Fitting a minibinder to a greasy surface with charged edges

How do you cover a stretch of exposed tryptophans, phenylalanines and leucines while also accommodating the lysines and arginines around it? That is the chemical problem posed by this mostly helical site on a DUF354 domain-containing protein from the Bacteroidota/Chlorobiota group.

Target sequence: MRVLFYFVHPAKFHLFKATVNHLKAEGHQVDILITGRDILEELVQKEGWEYTKIFPNGRKMKGVHIWISAGVYMLLTIWKLFWFTWGKKYNLFVSDDLVTFVGRMKGIPSFFVTDDDLKGVPESVILVASAKYVFAPNVCDMGKYNSKKLGYDGYKSLAHLHPNRFTPDYTKVPDELKSTGEDYFFIRTVSATSTHDVGKRGIGDDLLRKIVKVLEPHGRVVLNSEREVAPDMKKYLLDFDKMDVAHIFAYAKVFISDSTTMCAEAAVLGVPALECDDWFNDFKQYEELSGRYKLLQGFSPDDFDGIKAKLDELLSMEDLSSEFQKRREHLLSEKDDVSAFIIWLIENYPNCIKEYFDDSVKVLKQFKQ

Starting minibinder, 76 residues: SFKDLDIEEKIDFILGIISKFFSGDFPEDFSEDDLDEDDLLEFFSSLTPEQKERIREVFKKKLKDFFEGENLDDLF

Predicted structure:
């Protein structure tokens, strides 16, 4: 087969890493397209994939009105994708962006990839409408497009963190976290401060200080931050190779973050996870990870008393790690090896489609423990 | 080339591209080099509100026809 992957969001690298490597190893032709200069290029380069940038010099977003920029880049992206695919025969497009629309124009089937409810990303409607099928978790609601959803029992994080794909490697943990025998707590901050336009907050410096004060008597505090932090918090900073970060938080005693993606990753690894932000309830996976599996708990940034109470509870448990690994085992008994499912879809396309829609429960059972 | 066209010719060229993509009759007289990022940014920045709306309405109609009964009003 010849399959084209066009990714805009960096999370899609992790979602499709095992899939792309498998397809190449089995002798399929795989074309990788990315937008341009971003973190996704760094990930693809580190993996050693051949790829093409649609915008080799990046997008010129600065100093241009946002609605003009959006219209220009939509047209130009469609144009560049059309010409890249010209004179080439593809069996399938797989994307989170405009190549699904180009596929519709050219009569080439596509999978649109998402893990959001359609209501939460209404701007994706043209991409979903253009796609032949939508690849998404079963908990995600595609509205009127549910009839073309290739749903799976799981979350995108299971594509790369399922035990069939990922084994924690303690040698990847920095020596300074191992040398004392102390437990360590991993804090990840991705929000700057509250913004005026949405009023939604993550872990600001005041909350960060309070959390560190609770944790520091119990072990080493590790801070990894995409935002600038207050000077008194800089002593906790530790940077990691992006390819190693999952190994590092897999051995953390507790993971605390305002990153929904990384909280879900910690949860599926069986690391006790606290999500501290104003948006943890916006995602369907939270209901399962928190309610059913009890691997994750969300808190408002204003609820320090609740955060402290939960941390005190976790730290008082005699076998915290063992208990959370049992909770993880329960999750894994009900959830799919997501990479195995998408590999099966691609390698058996189009014949898999009738089989899937005739009895998706039976199909997905193949990918459960 | 596109940069050498006057504003009404540029509008017609863009509308022609939009129409051709939706019709599937992509002509051999177009090439990848016919559209450039700087030229498009300058072009869209120079349009009057009426000209922008003209392009938007054609694109919206082509999208509606292309998706045959799909409700796309939320995009516009």

Every structure and binding verdict here comes from computation, with no experiment behind it. Each mutant is made from the running best and compared with it, and all substitutions are in the binder.

Problem: Does E28F+F30Y improve or worsen predicted binding?

Solution: It improves it, and this mutant becomes the running best. In the loop after the binder's first helix, E28 has no steady partner, whereas F28 rests against target W86. Position 30 lies against target W79 with either ring. The added aromatic contact is a plausible cause, though neither substitution is tested alone.

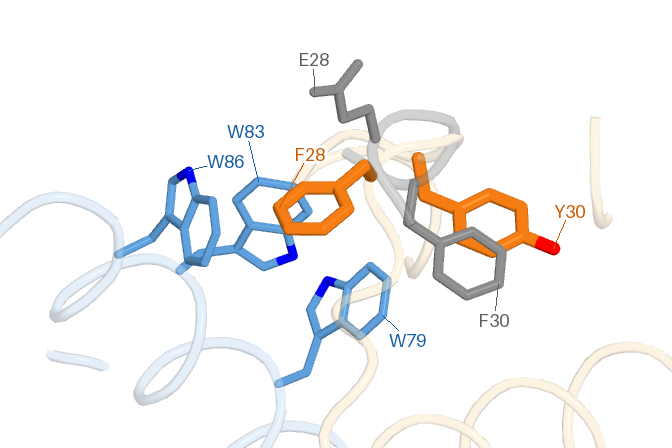
E28F+F30Y beside target W79, W83 and W86, with old side chains gray, new ones orange and target residues blue. Throughout, dashed lines are the polar contacts of just the one model drawn; the text follows the consensus of the predictions, so the two can differ.

Problem: Is the binder worse after F26E than the running best?

Solution: No, it is predicted to bind about the same, and F26 stays. The loop phenylalanine touches target F82 and W86, while glutamate keeps only W86. A ring here appears dispensable.

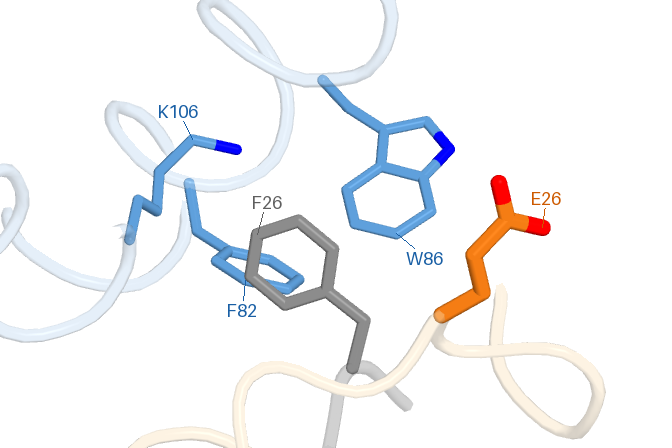
F26E with target F82, W86 and K106.

Problem: F22S+F26K+S45N would impair recognition of the target. True?

Solution: True, predicted recognition suffers, and the mutant is dropped. In the first helix, binder F22 covers target F101, but serine only grazes target M105. Binder K26 keeps target W86 and loses F82, and position 45, in the second helix, hardly reaches target I68 either way. Since position 26 has already tolerated a charge, losing the F22 ring is the likelier culprit.

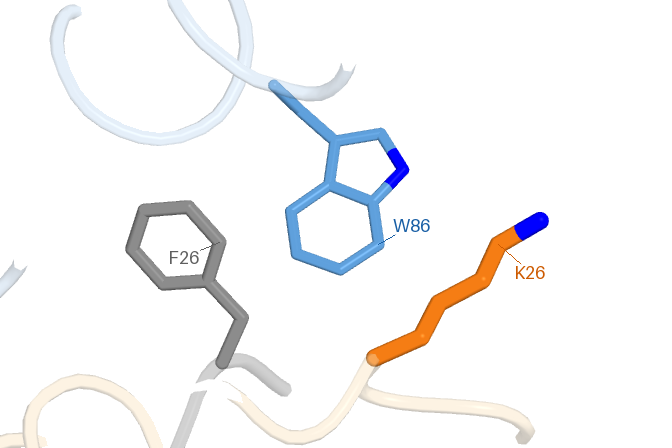
F26K near target W86, with the old binder laid onto the new pose.

Problem: Does Y30L+L41P+N71D help or hurt binding?

Solution: It hurts predicted binding badly and is discarded. Beforehand, binder Y30 meets target W79, binder L41 meets target K60 and V72, and the binder's loop residue N71 brushes target K144. The mutant cannot be placed reliably, so its contacts are unknown. Proline, lacking a backbone hydrogen bond donor, may disrupt the second helix.

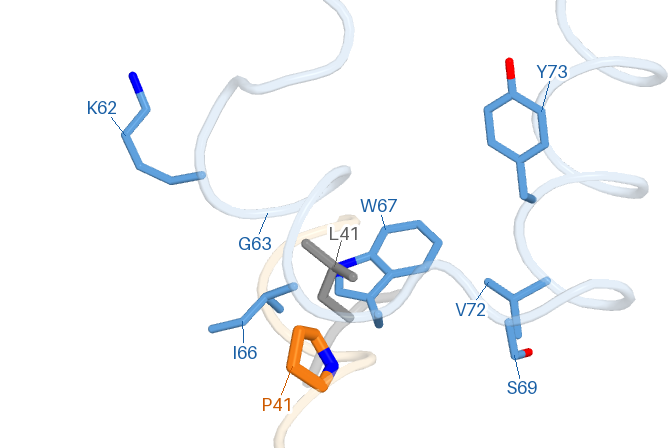
L41P with target residues including W67, V72 and Y73.

Problem: Does I17M+L75N leave a worse binder than the running best?

Solution: Yes, it is expected to bind worse and is not kept. In the first helix, M17 retains target W79 and adds target L75. The binder's own L75, in its tail, lies against target E123 and I126; asparagine instead meets target V125, K144 and Y145. It forms a hydrogen bond to Y145 while binder E70 loses its own, so the mutant may give up hydrophobic packing merely to swap one bond for another.

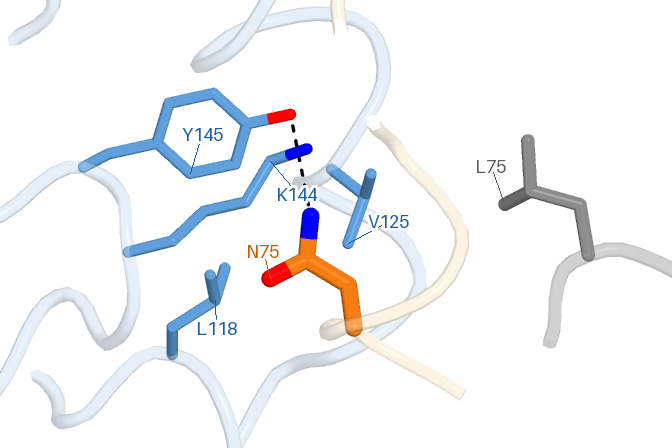
Binder L75N with target V125, K144 and Y145, the old binder laid onto the new pose.

Problem: I17V would impair recognition. True?

Solution: Not true; predicted recognition holds steady, and I17 stays. Both side chains reach target W79, so isoleucine's extra carbon seems to add little.

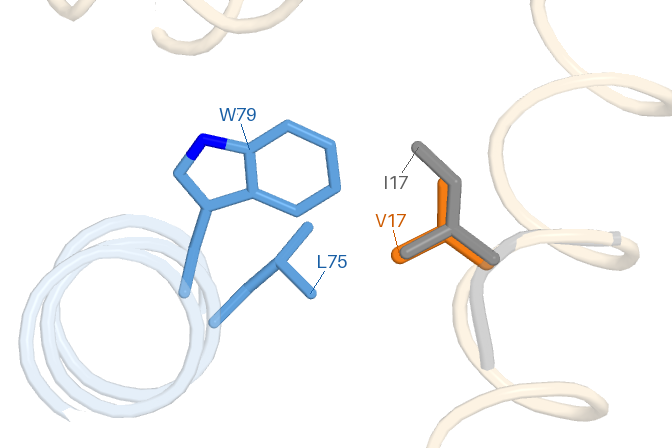
I17V with target L75 and W79.

Problem: Can you tell whether S31F+E37Y improves or worsens binding?

Solution: It greatly worsens predicted binding and is rejected. Binder S31, in the loop, only skims target W79 and W83. Binder E37, in the second helix, hydrogen bonds to the target's K60 backbone and to Y73, and touches target L76. Tyrosine probably cannot reproduce that arrangement, but the mutant yields no dependable model to check.

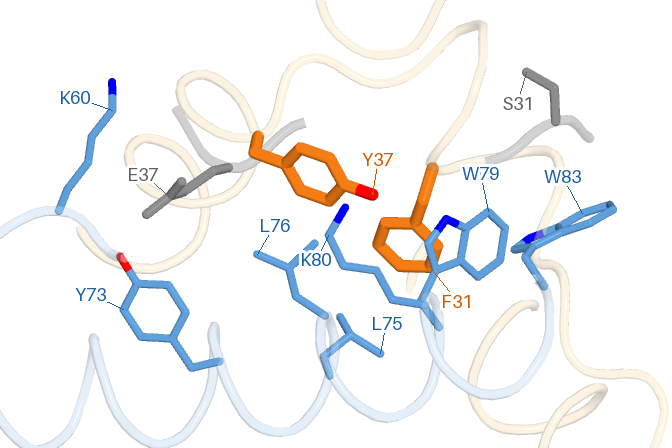
S31F+E37Y laid onto the earlier design's pose, with target K60, Y73, W79 and W83.

Problem: Is the binder worse after L41I+L63M+L72F?

Solution: No, it is predicted to bind better, and all three are carried forward. Binder I41 keeps target K60 and V72, and M63, in the binder's third helix, keeps target I126. In the tail, L72 scarcely reaches target V125, while F72 settles against both V125 and A129. The larger side chain may supply the gain, though it is not isolated.

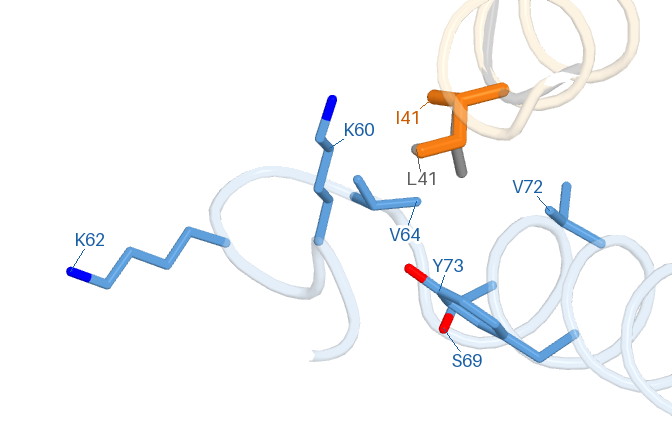
L41I with target residues including K60, V72 and Y73.

Problem: F26M+E37F+F66Y would impair recognition. True?

Solution: True, and severely so in the prediction; the running best stands. Binder M26 adds target W86, and Y66, in the third helix, adds target M105. Binder F37 spreads across target R59, K60, M61, V72 and L76, but the glutamate's hydrogen bonds vanish, as does the salt bridge from binder D38 to target K60. Broader packing apparently fails to repay those polar losses.

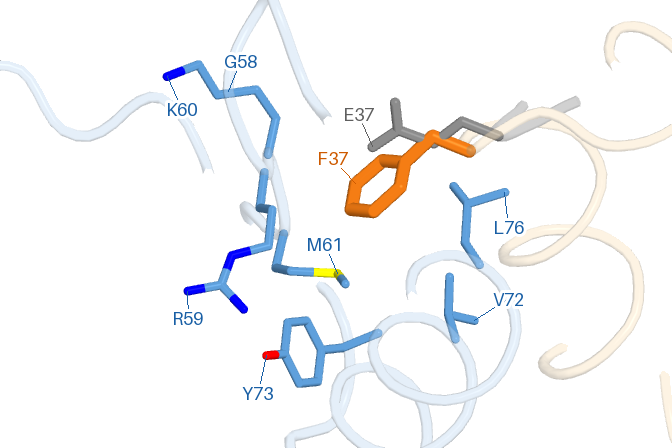
E37F with target residues including R59, K60, M61 and Y73.

Problem: Does F66K improve or worsen binding?

Solution: It improves predicted binding and joins the running best. Position 66 moves from target R104 to M105. Elsewhere, binder F21 trades target M105 for F101, binder D34 gains target W79, binder I41 gains target M61, and binder F67 loses target F101. The lysine makes no salt bridge, so the benefit may come from the interface resettling.

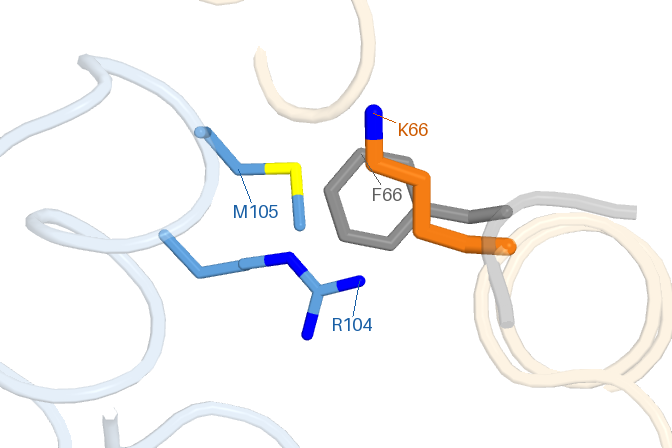
F66K with target R104 and M105.

Problem: Is the binder worse after F26W+E37W than the running best?

Solution: Yes, modelled binding is far worse, and neither is kept. Binder W26 touches the same target aromatics as F26. Binder W37 adds target F55, R59, M61 and V72 but forfeits the hydrogen bonds to target K60 and Y73. That loss probably matters most, and a new salt bridge from binder E32 to target K80 does not rescue the mutant.

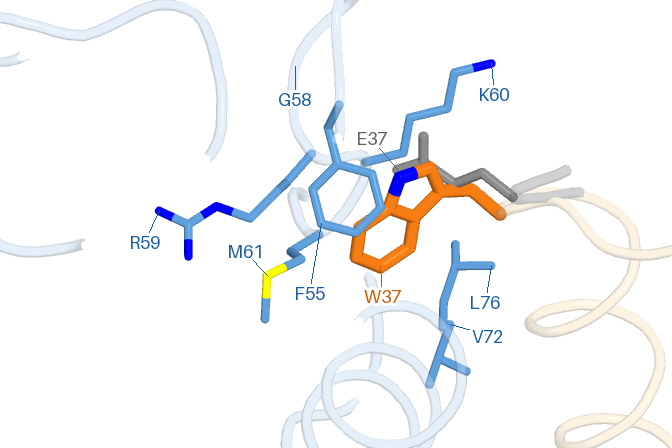
E37W with target residues including F55, R59, K60 and M61.

Problem: F21L would impair recognition. True?

Solution: Not true; computed recognition is about unchanged, and F21 stays. In the first helix, leucine keeps target I78, W79 and F82 while giving up target L75 and F101. Fresh contacts, including binder P27 with target F82 and W83, may compensate.

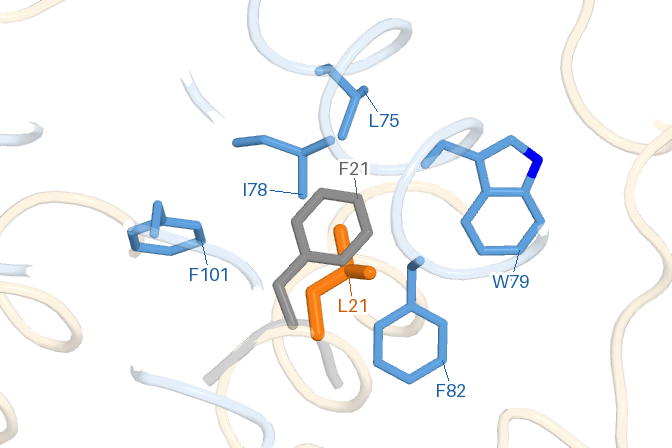
F21L with target L75, I78, W79, F82 and F101.

Problem: Does L35F+K52L help or hurt binding?

Solution: It hurts predicted binding and is set aside. Loop position 35 still meets target W79, and position 52, in the third helix, still meets target W67. However, binder I14 and F21 both lose target L75, and binder D34 loses target W79. Perhaps the bulkier F35 displaces its neighbours, although K52L could also contribute.

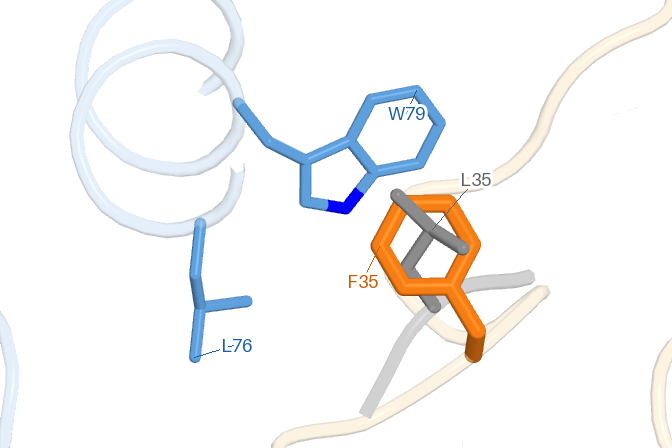
L35F with target L76 and W79.

Problem: Is the binder worse after L75F in its tail?

Solution: No, it is expected to bind about the same, so leucine stays. The ring keeps target I126 and adds E123 and V125, but binder E70 loses packing against target K144, and binder F76 leaves target M74. These changes may cancel.

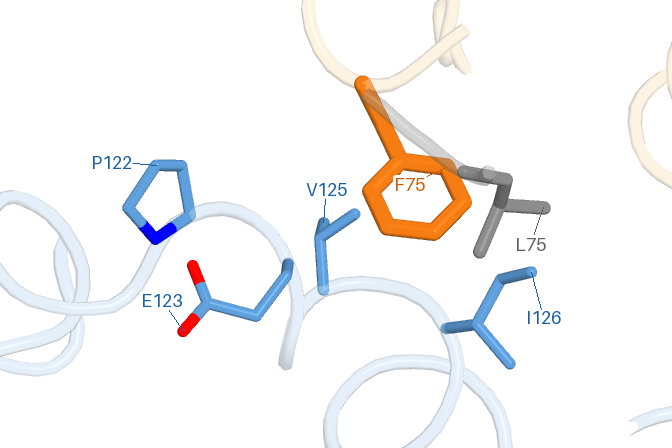
Binder L75F with target P122, E123, V125 and I126, the old binder laid onto the new pose.

The best design overall carries E28F+F30Y+L41I+L63M+F66K+L72F. Its interface is confidently modelled, and it is predicted to bind far better than the start.

Final sequence: SFKDLDIEEKIDFILGIISKFFSGDFPFDYSEDDLDEDDLIEFFSSLTPEQKERIREVFKKKMKDKFEGENFDDLF

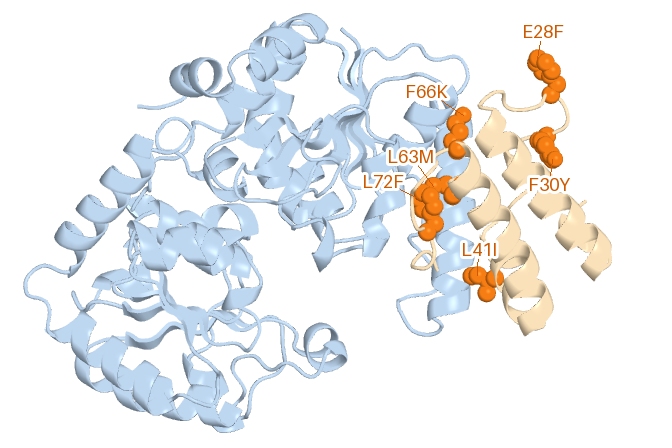
The final complex, with the target pale blue, the binder pale orange and the side chains that differ from the start as orange spheres.

The predictions favor broad hydrophobic cover with a polar anchor. Binder positions 14, 17, 21, 35, 40 and 44 cover the target helix around L75 and W79, binder F22 covers target F101 and M105, and binder M63, F72 and L75 cover target V125 and I126. Binder E37 and D38 form the anchor around target K60 and Y73, while binder E70 bonds to target K144 and Y145. Lysine is favored over phenylalanine at binder position 66, aromatics at 28, 30 and 72 belong to favored combinations, and 17, 21 and 26 tolerate some change.

Above all, the predictions argue against an aromatic in place of binder E37: every mutant carrying one fares far worse, though each has other substitutions too. With the same caveat, they discourage proline at binder position 41, small polar residues at 22 and 75, and the L35F+K52L pair.